# A minibinder for a DUF1835 domain-containing protein

A phenylalanine near the end of a target helix is the landmark of this site on a DUF1835 domain-containing protein from Burkholderiaceae. Leucines and charged residues line the same helix. All structures and outcomes here are model predictions, not experimental results.

Target sequence: MTTIHITCGEPVAAALGAALRDADRAGRVIALHDDLTVGPLRHADESAGDRVAFWQRAGGTPEAVLRGEAAMFDALEESDEPVVIWHTPDAADQLALRRVCYRLRNVPQRLNEVRLCADDVPAAPAAAVSRIAARLPDAAPISVLRITRLALEWQEARFANGETRRWRDNTFTSGTFADLDALIVEAADAARGEWLSPAQIGAALPRAGAGFTVREPVVLWRLRELAANGGLRLRDDLHAAHAPGASAGRTAPAGGARTPHLSLPR

Starting binder: MKKDEKKRAFKKFQEQAKELLKAQEKLIAQFENDNDGDEFVISRLRALRRFARDLEERFKDLAKDSGDDDLRELLEFL

Structure prediction before any mutation:
């Protein structure tokens, strides 16, 4: 019986694949690509449709990847192989963990996890392979009580169906793209007229309290939306700067930027 | 606590976990159509999650206080 390893994103998947090959171990590695911190979740376990429509608007994960991931979850439920999910404290990882626990809640004996920290995924590929290889023996069963809690938390996030989900104090709270846009405008205002790259803006958002890693496709999408509405200036090379007279206090319930959504309490 | 009593306690926690999932599914089914983010439903889902968290913590506390290797294994399984 071949173990299925599920990772969040390509860096851990690549390191794990190399580690398995180096150890001459059987195993299949599946990288999850859908960033669940943003976009609609309500029907994510029924079809890829809402996720596809969202990423087509935002300009992110391709449709084929999203539909392939939905098919992978269906196939996972239909098989009987042991599963190991590898996760960091990142909000996207924690959502993926909860989704996997929900999808396999009726076969808890299949579920195992490795809890990673930031030090386990260094930027240098050879170091990442070495660190991940050292973590292979740490795979441990997920308890039924933990699976239950994580599955309940996934369903709660799905039903809340917010525009974003931030991770704080081991709890998800729904948010809006309007909240995120306000943080982007604050970053541009702090630069006092200097042009910031999308990477610089993305790096500023954790400091500003976004509560999750805002990945580049989402940063670029929000920059374009803000520029279209006069909220900031955007160059052809996608560098952004403060727009004179811009206000985070604008109220515009239509479109992607909206007033704050009611959130789940912690 | 005798080994039989520990095994029965573990089974009770598992049964409660199954009941929590059933309760959540029933709640969502009542409001599945057009009730995204409804504060009444969200507050009830939140209560179920908190109970699940409390249940998990109570079992961990029992396992820690016992010092029993068998119970530590059950904690990791559970």
């Amino acid at each position: 019986m071949t173990t299925i390893h599920i990772t969040c994103g390509e860096p851990v998947a690549a390191a794990l694949g190399a580690a398995l090959r180096d150890a001459d171990r059987a195993g299949r590695v599946i990288a999850l690509h859908d960033d669940l911190t943003v976009g609609p979740l309500r029907h994510a376990d029924e079809s890829a449709g809402d996720r596809v429509a969202f990423w087509q608007r935002a300009g992110g994960t391709p449709e084929a990847v999203l539909r392939g991931e939905a098919a992978m979850f269906d196939a996972l439920e239909e098989s009987d192989e042991p599963v190991v999910i590898w996760h960091t404290p990142d909000a996207a990882d924690q959502l993926a963990l909860r989704r996997v626990c929900y999808r396999l809640r009726n076969v808890p004996q299949r579920l195992n996890e490795v809890r990673l920290c930031a030090d386990d995924v260094p930027a240098a590929p050879a170091a990442a392979v070495s660190r991940i290889a050292a973590r292979l023996p740490d795979a441990a069963p997920i308890s039924v009580l933990r699976i239950t809690r994580l599955a309940l938390e996934w369903q709660e996030a799905r039903f809340a169906n917010g525009e974003t989900r931030r991770w704080r104090d081991n709890t998800f709270t729904s948010g809006t793209f309007a909240d995120l846009d306000a943080l982007i405008v604050e970053a541009a205002d702090a630069a006092r007229g200097e042009w910031l790259s999308p990477a610089q803006i993305g790096a500023a958002l954790p400091r500003a309290g976004a509560g999750f890693t805002v990945r580049e496709p989402v940063v670029l999408w929000r920059l374009r939306e803000l520029a279209a509405n006069g909220g900031l200036r955007l160059r052809d090379d996608l560098h952004a700067a403060h727009a004179p007279g811009a206000s985070a206090g604008r109220t515009a319930p239509a479109g992607g930027a909206r007033t704050p959504h009611l959130s789940l309490p912690r | 606590m005798k080994k039989d009593e520990k095994k029965r306690a573990f089974k009770k926690f598992q049964e409660q976990a199954k009941e929590l999932l059933k309760a959540q599914e029933k709640l969502i089914a009542q409001f599945e159509n057009d009730n995204d983010g409804d504060e009444f439903v969200i507050s009830r889902l939140r209560a179920l999650r908190r109970f699940a968290r409390d249940l998990e913590e109570r079992f961990k506390d029992l396992a820690k206080d016992s010092g029993d290797d068998d119970l530590r294994e059950l904690l990791e399984f559970l």

The binder has 78 residues in three helices. Its first two helices lie against the target helix that carries L145, L152 and F159, and the loop between them reaches target R42. Each candidate mutates the template, the best binder so far, and is compared with it.

## E32I

Binder E32, in that loop, makes a backbone hydrogen bond to target R42. E32I is predicted to give a far worse binder and is dropped. No reliable binding mode emerges. A backbone bond needs no particular side chain, but a branched, hydrophobic one may distort the loop or suit the nearby arginine poorly.

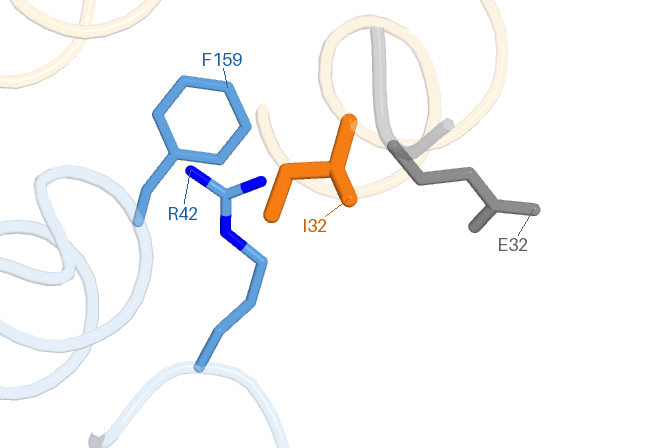
E32I near target R42 and F159, with the old side chain gray, the new one orange and target residues blue. Only one of the repeated predictions is pictured each time, with dashes for its possible hydrogen bonds; the text counts only contacts that most of the models share.

## A17L+D38L

A17, on the binder's first helix, packs against target T148, while loop residue D38 grazes target F159. With A17L+D38L, the modelled association deteriorates sharply, and the template stays. The binder finds no convincing placement. Crowding at 17 or the loss of a polar loop residue could be responsible.

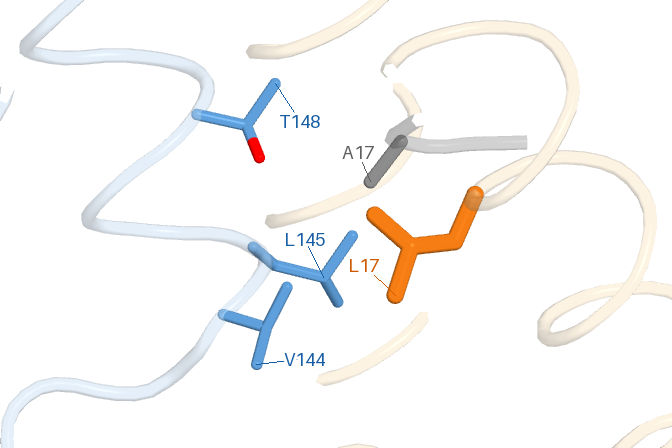
A17L with target V144, L145 and T148.

## R49A+L78Y

R49, on the second helix, lies against target E153 and E156, forming a salt bridge with the latter. The terminal L78 shares a backbone hydrogen bond with target V144. As a result of R49A+L78Y, predicted affinity decreases, so neither is kept. A49 only brushes the target and Y78 has no stable contact. Binder R46 picks up the bridge to E156, apparently without making up the loss.

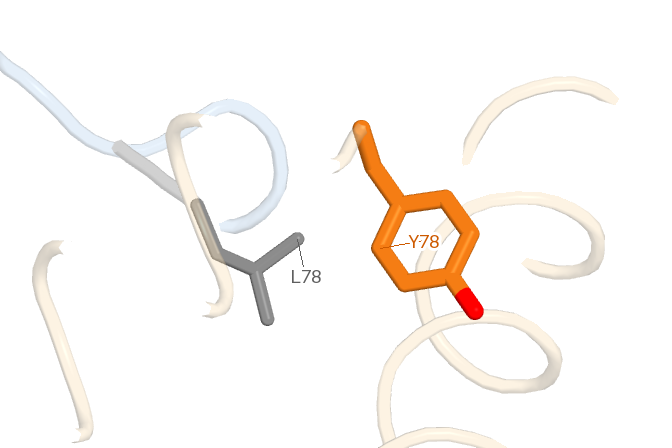
L78Y, with the old binder laid onto the new pose and no target residue near enough to draw.

## F31A

Binder loop residue F31 packs against target F159. The F31A variant is predicted to bind the target better and becomes the template. Alanine still touches F159, so the ring is not needed for that contact. The contacts do not explain the gain, though a smaller residue may let the loop settle more easily.

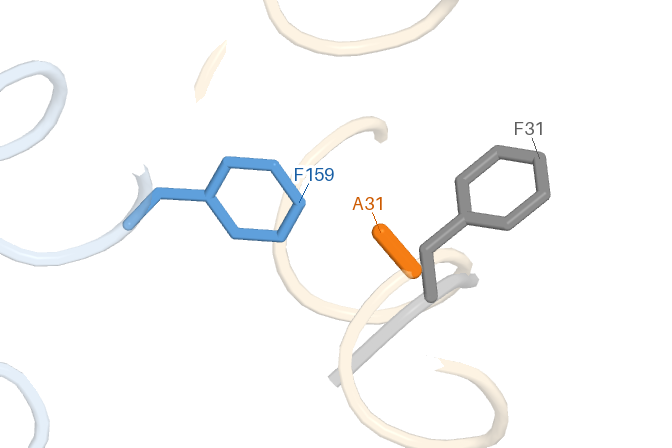
F31A beside target F159.

## R49A

Binder R49 still rests on target E153 and bridges to E156. With R49A installed alone, the binder is expected to prove far inferior, and arginine stays. Alanine barely reaches either glutamate, and binder A31 loses its contact with target F159. A new bridge from binder D38 to target R42 does not rescue it. This acidic patch probably needs a long, positive side chain.

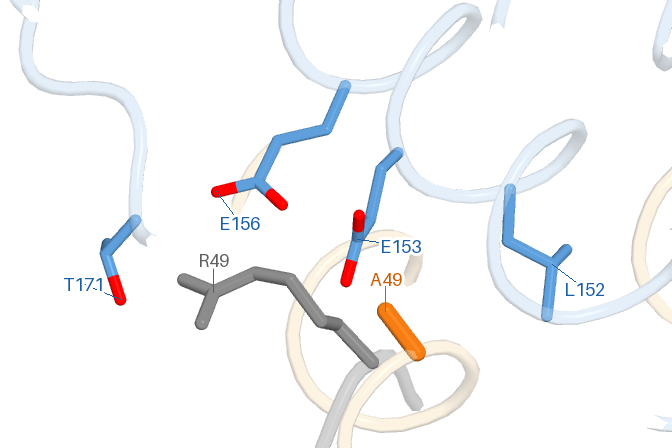
R49A with target L152, E153, E156 and T171.

## E25D

E25, on the first helix, forms a salt bridge with target R105. Should E25D be made, recognition of the target is predicted to deteriorate, so E25 remains. The bridge survives, but binder L21 and Q24 lose their packing and hydrogen bond, respectively, with target L152. Reaching R105 with a shorter acid may pull the helix out of position.

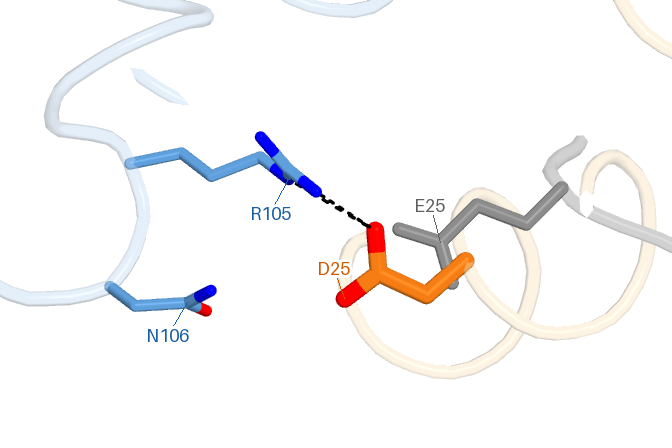
E25D with target R105 and N106.

## L21W+A52V

Binder L21 packs against target R105, T148 and L152, and A52, on the second helix, against target R149. L21W+A52V gives a worse binder in the prediction and is set aside. W21 additionally reaches target Y102 and A151, and V52 reaches L145 and T148. However, the binder shifts, and its Q24 loses the hydrogen bond to target L152. The added bulk may displace the helices.

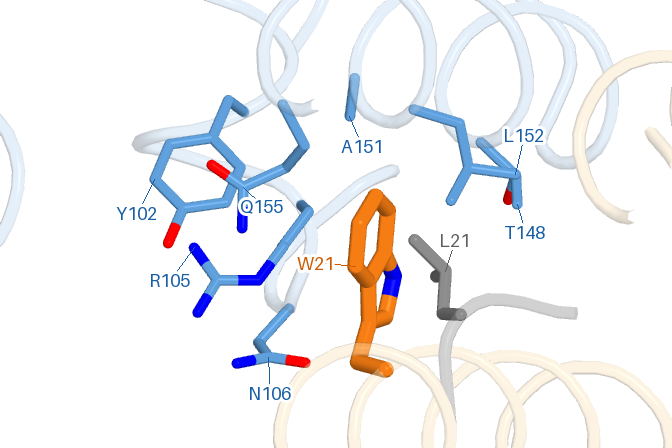
L21W among target Y102, R105, T148, A151 and L152.

## R46V+L78I

In this template, binder R46 only skims target E156, and L78 skims target V144. With R46V+L78I, the computed association seems to weaken, and the template is unchanged. Both replacements remain marginal, while binder I42 and L45 lose contact with target A160 and E156, respectively. Valine's lack of charge and poorer helix propensity may matter, but the mutations are not separated.

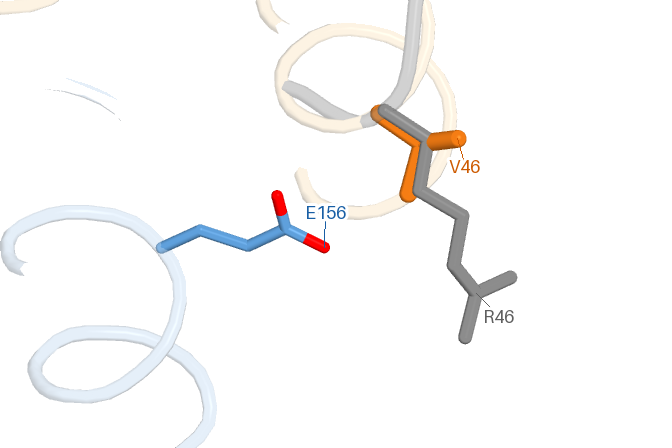
R46V near target E156.

## D36E

Binder loop residue D36 packs against target R42 and N161, with a salt bridge to the first and a hydrogen bond to the second. After D36E, predicted affinity roughly holds, and the template keeps D36. Glutamate makes no lasting target contact, which suggests that the aspartate's interactions contribute less than their appearance implies.

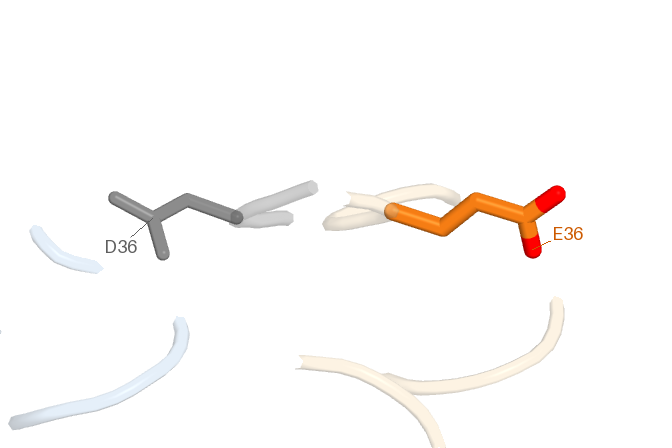
D36E, with the old binder laid onto the new pose and no target residue within drawing range.

## L78Y

Binder L78 lightly touches target V144. The L78Y variant is predicted to bind about as well and is not adopted. Tyrosine finds no steady partner, as might be expected at a loose chain end. This points to R49A as the likely source of the earlier loss with R49A+L78Y.

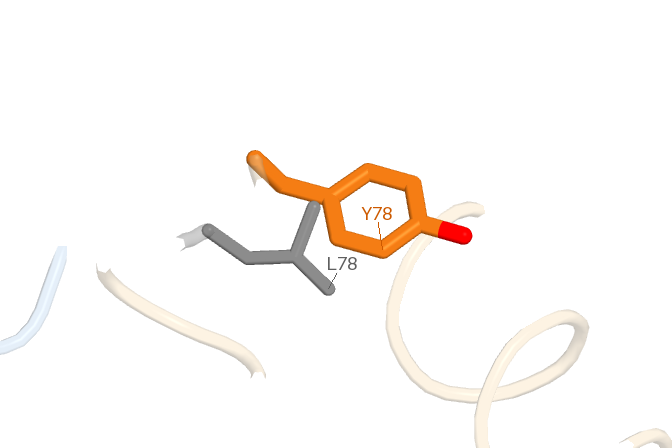
L78Y, with no target residue close enough to draw.

## Q24S+E32D

Q24, on the first helix, packs against target L152 and Q155 and hydrogen-bonds to the L152 backbone. Binder E32 now only grazes target R42. With Q24S+E32D installed, the binder is expected to prove superior, and it becomes the template.

S24 hydrogen-bonds to target Q155. The backbones of binder I28, A31 and D32 all hydrogen-bond to target R42, and I28 also meets target F159. Shorter polar side chains may let the helix end and loop nestle closer, although neither mutation can be credited alone.

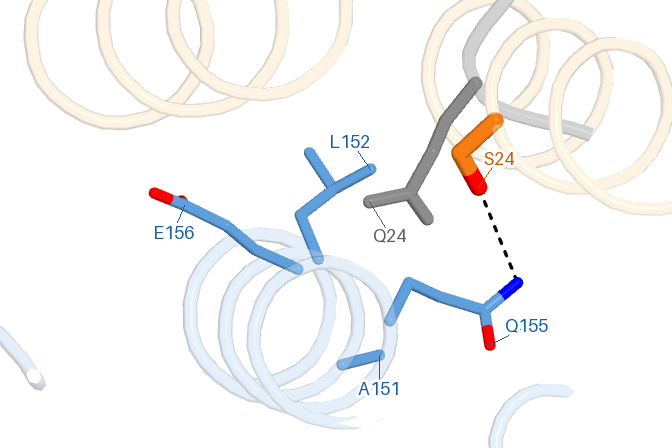
Q24S with target A151, L152, Q155 and E156.

## R49A+L78F

Binder R49 retains its packing against target E153 and its bridge to E156, while L78 has no stable contact. Should R49A+L78F be made, modelled recognition deteriorates, so the pair is dropped. A49 touches target L152 and E153 but cannot form the bridge, and F78 remains unengaged. Binder I28 and A31 lose their bonds to target R42, as does N33 to target H43. Removing the arginine is the likelier cause.

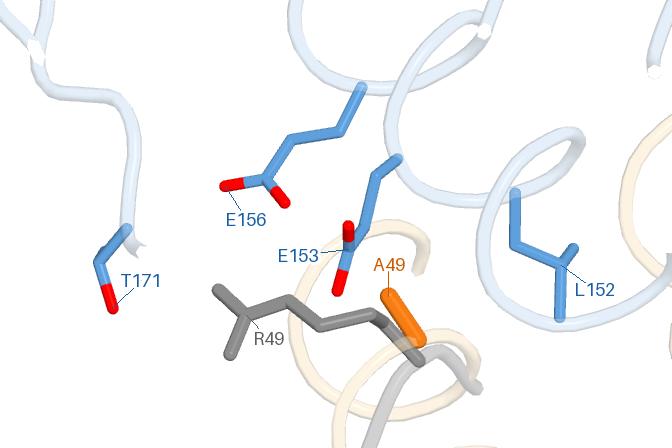
R49A amid target L152, E153, E156 and T171.

## L20F+L21F

Both binder leucines pack against target L152, and L21 also meets target R105 and T148. L20F+L21F is computed to be a far worse binder, and the leucines stay. F20 gains target T148 and F21 gains A151, but the hydrogen bonds from binder I28, A31 and N33 to the target's R42 and H43 disappear. The rings may prop up the first helix and unseat the loop.

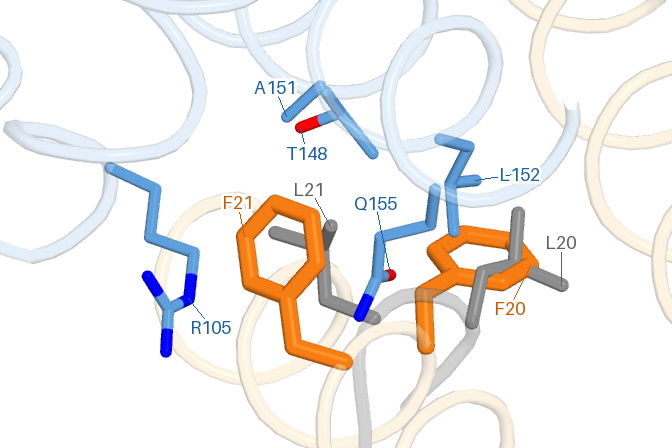
L20F+L21F with target R105, T148, A151, L152 and Q155.

## D38F+R49A

Binder D38 now packs against target F159, and R49 engages target E153 and E156. With D38F+R49A, the predicted association deteriorates greatly, and neither is carried forward. F38 lies against target R42 and F159, while A49 packs only against L152. The same loop hydrogen bonds vanish. R49A is costly by itself, so the effect of F38 is unclear.

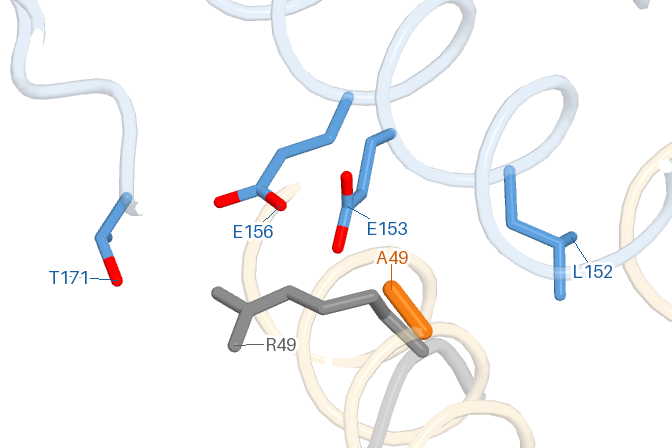
R49A alongside target L152, E153, E156 and T171.

## A17K+A31N

Binder A17 packs against target T148. A31 touches target F159 and makes a backbone hydrogen bond to target R42. As a result of A17K+A31N, expected affinity decreases steeply, and the template stands. K17 also reaches target V144, while N31 keeps F159 but loses the bond to R42. Either position may have little room for a larger residue.

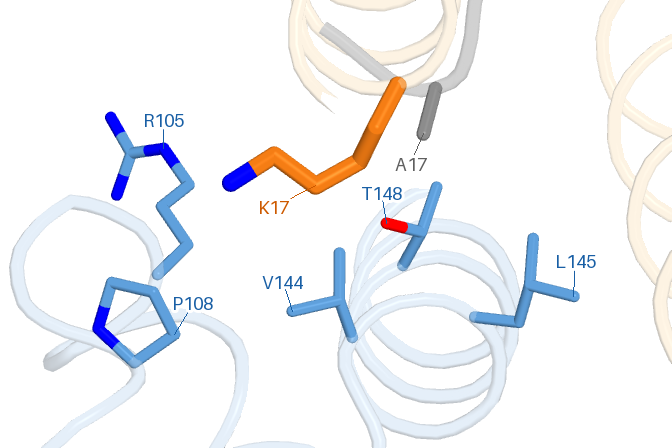
A17K with target R105, P108, V144, L145 and T148.

## The resulting binder

The best design carries Q24S+F31A+E32D. It is predicted to bind far better than the start, with a confidently modelled interface.

Final binder: MKKDEKKRAFKKFQEQAKELLKASEKLIAQADNDNDGDEFVISRLRALRRFARDLEERFKDLAKDSGDDDLRELLEFL

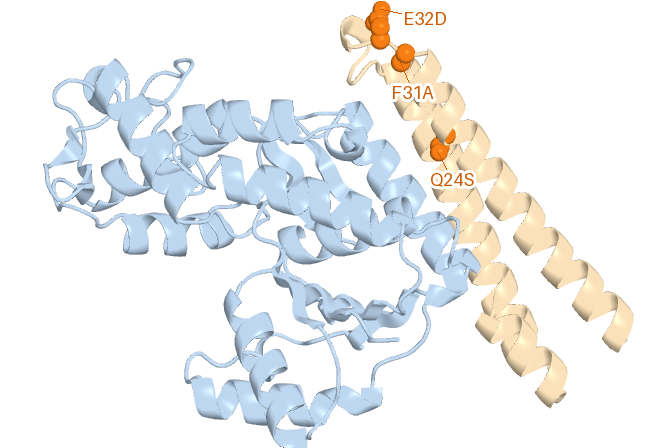
The final complex, with the target pale blue, the binder pale orange and side chains that differ from the start as orange spheres.

## What the target wants

The predictions favor a binder that answers the target helix's charges. The clearest case is arginine at 49, facing target E153 and E156. Glutamate at 25 is preferred to aspartate opposite target R105. Binder R53 and E56 bridge to target E153 and R149, though neither is tested.

They also favor modest hydrophobic side chains: A17, L20 and L21 against target T148 and L152, and alanine at 31 beside target F159. Binder I28, V41, I42 and L45, all untested, surround that ring. The short polar pair S24 and D32 accompanies a backbone that hydrogen-bonds to target R42, whereas positions 36 and 78 tolerate the single changes tried.

The predictions argue against removing R49, placing isoleucine at 32, or adding bulk at 17, 20 and 21, although that last warning rests on paired mutations. Extra contacts appear to be a poor trade when they move the binder or loosen its loop.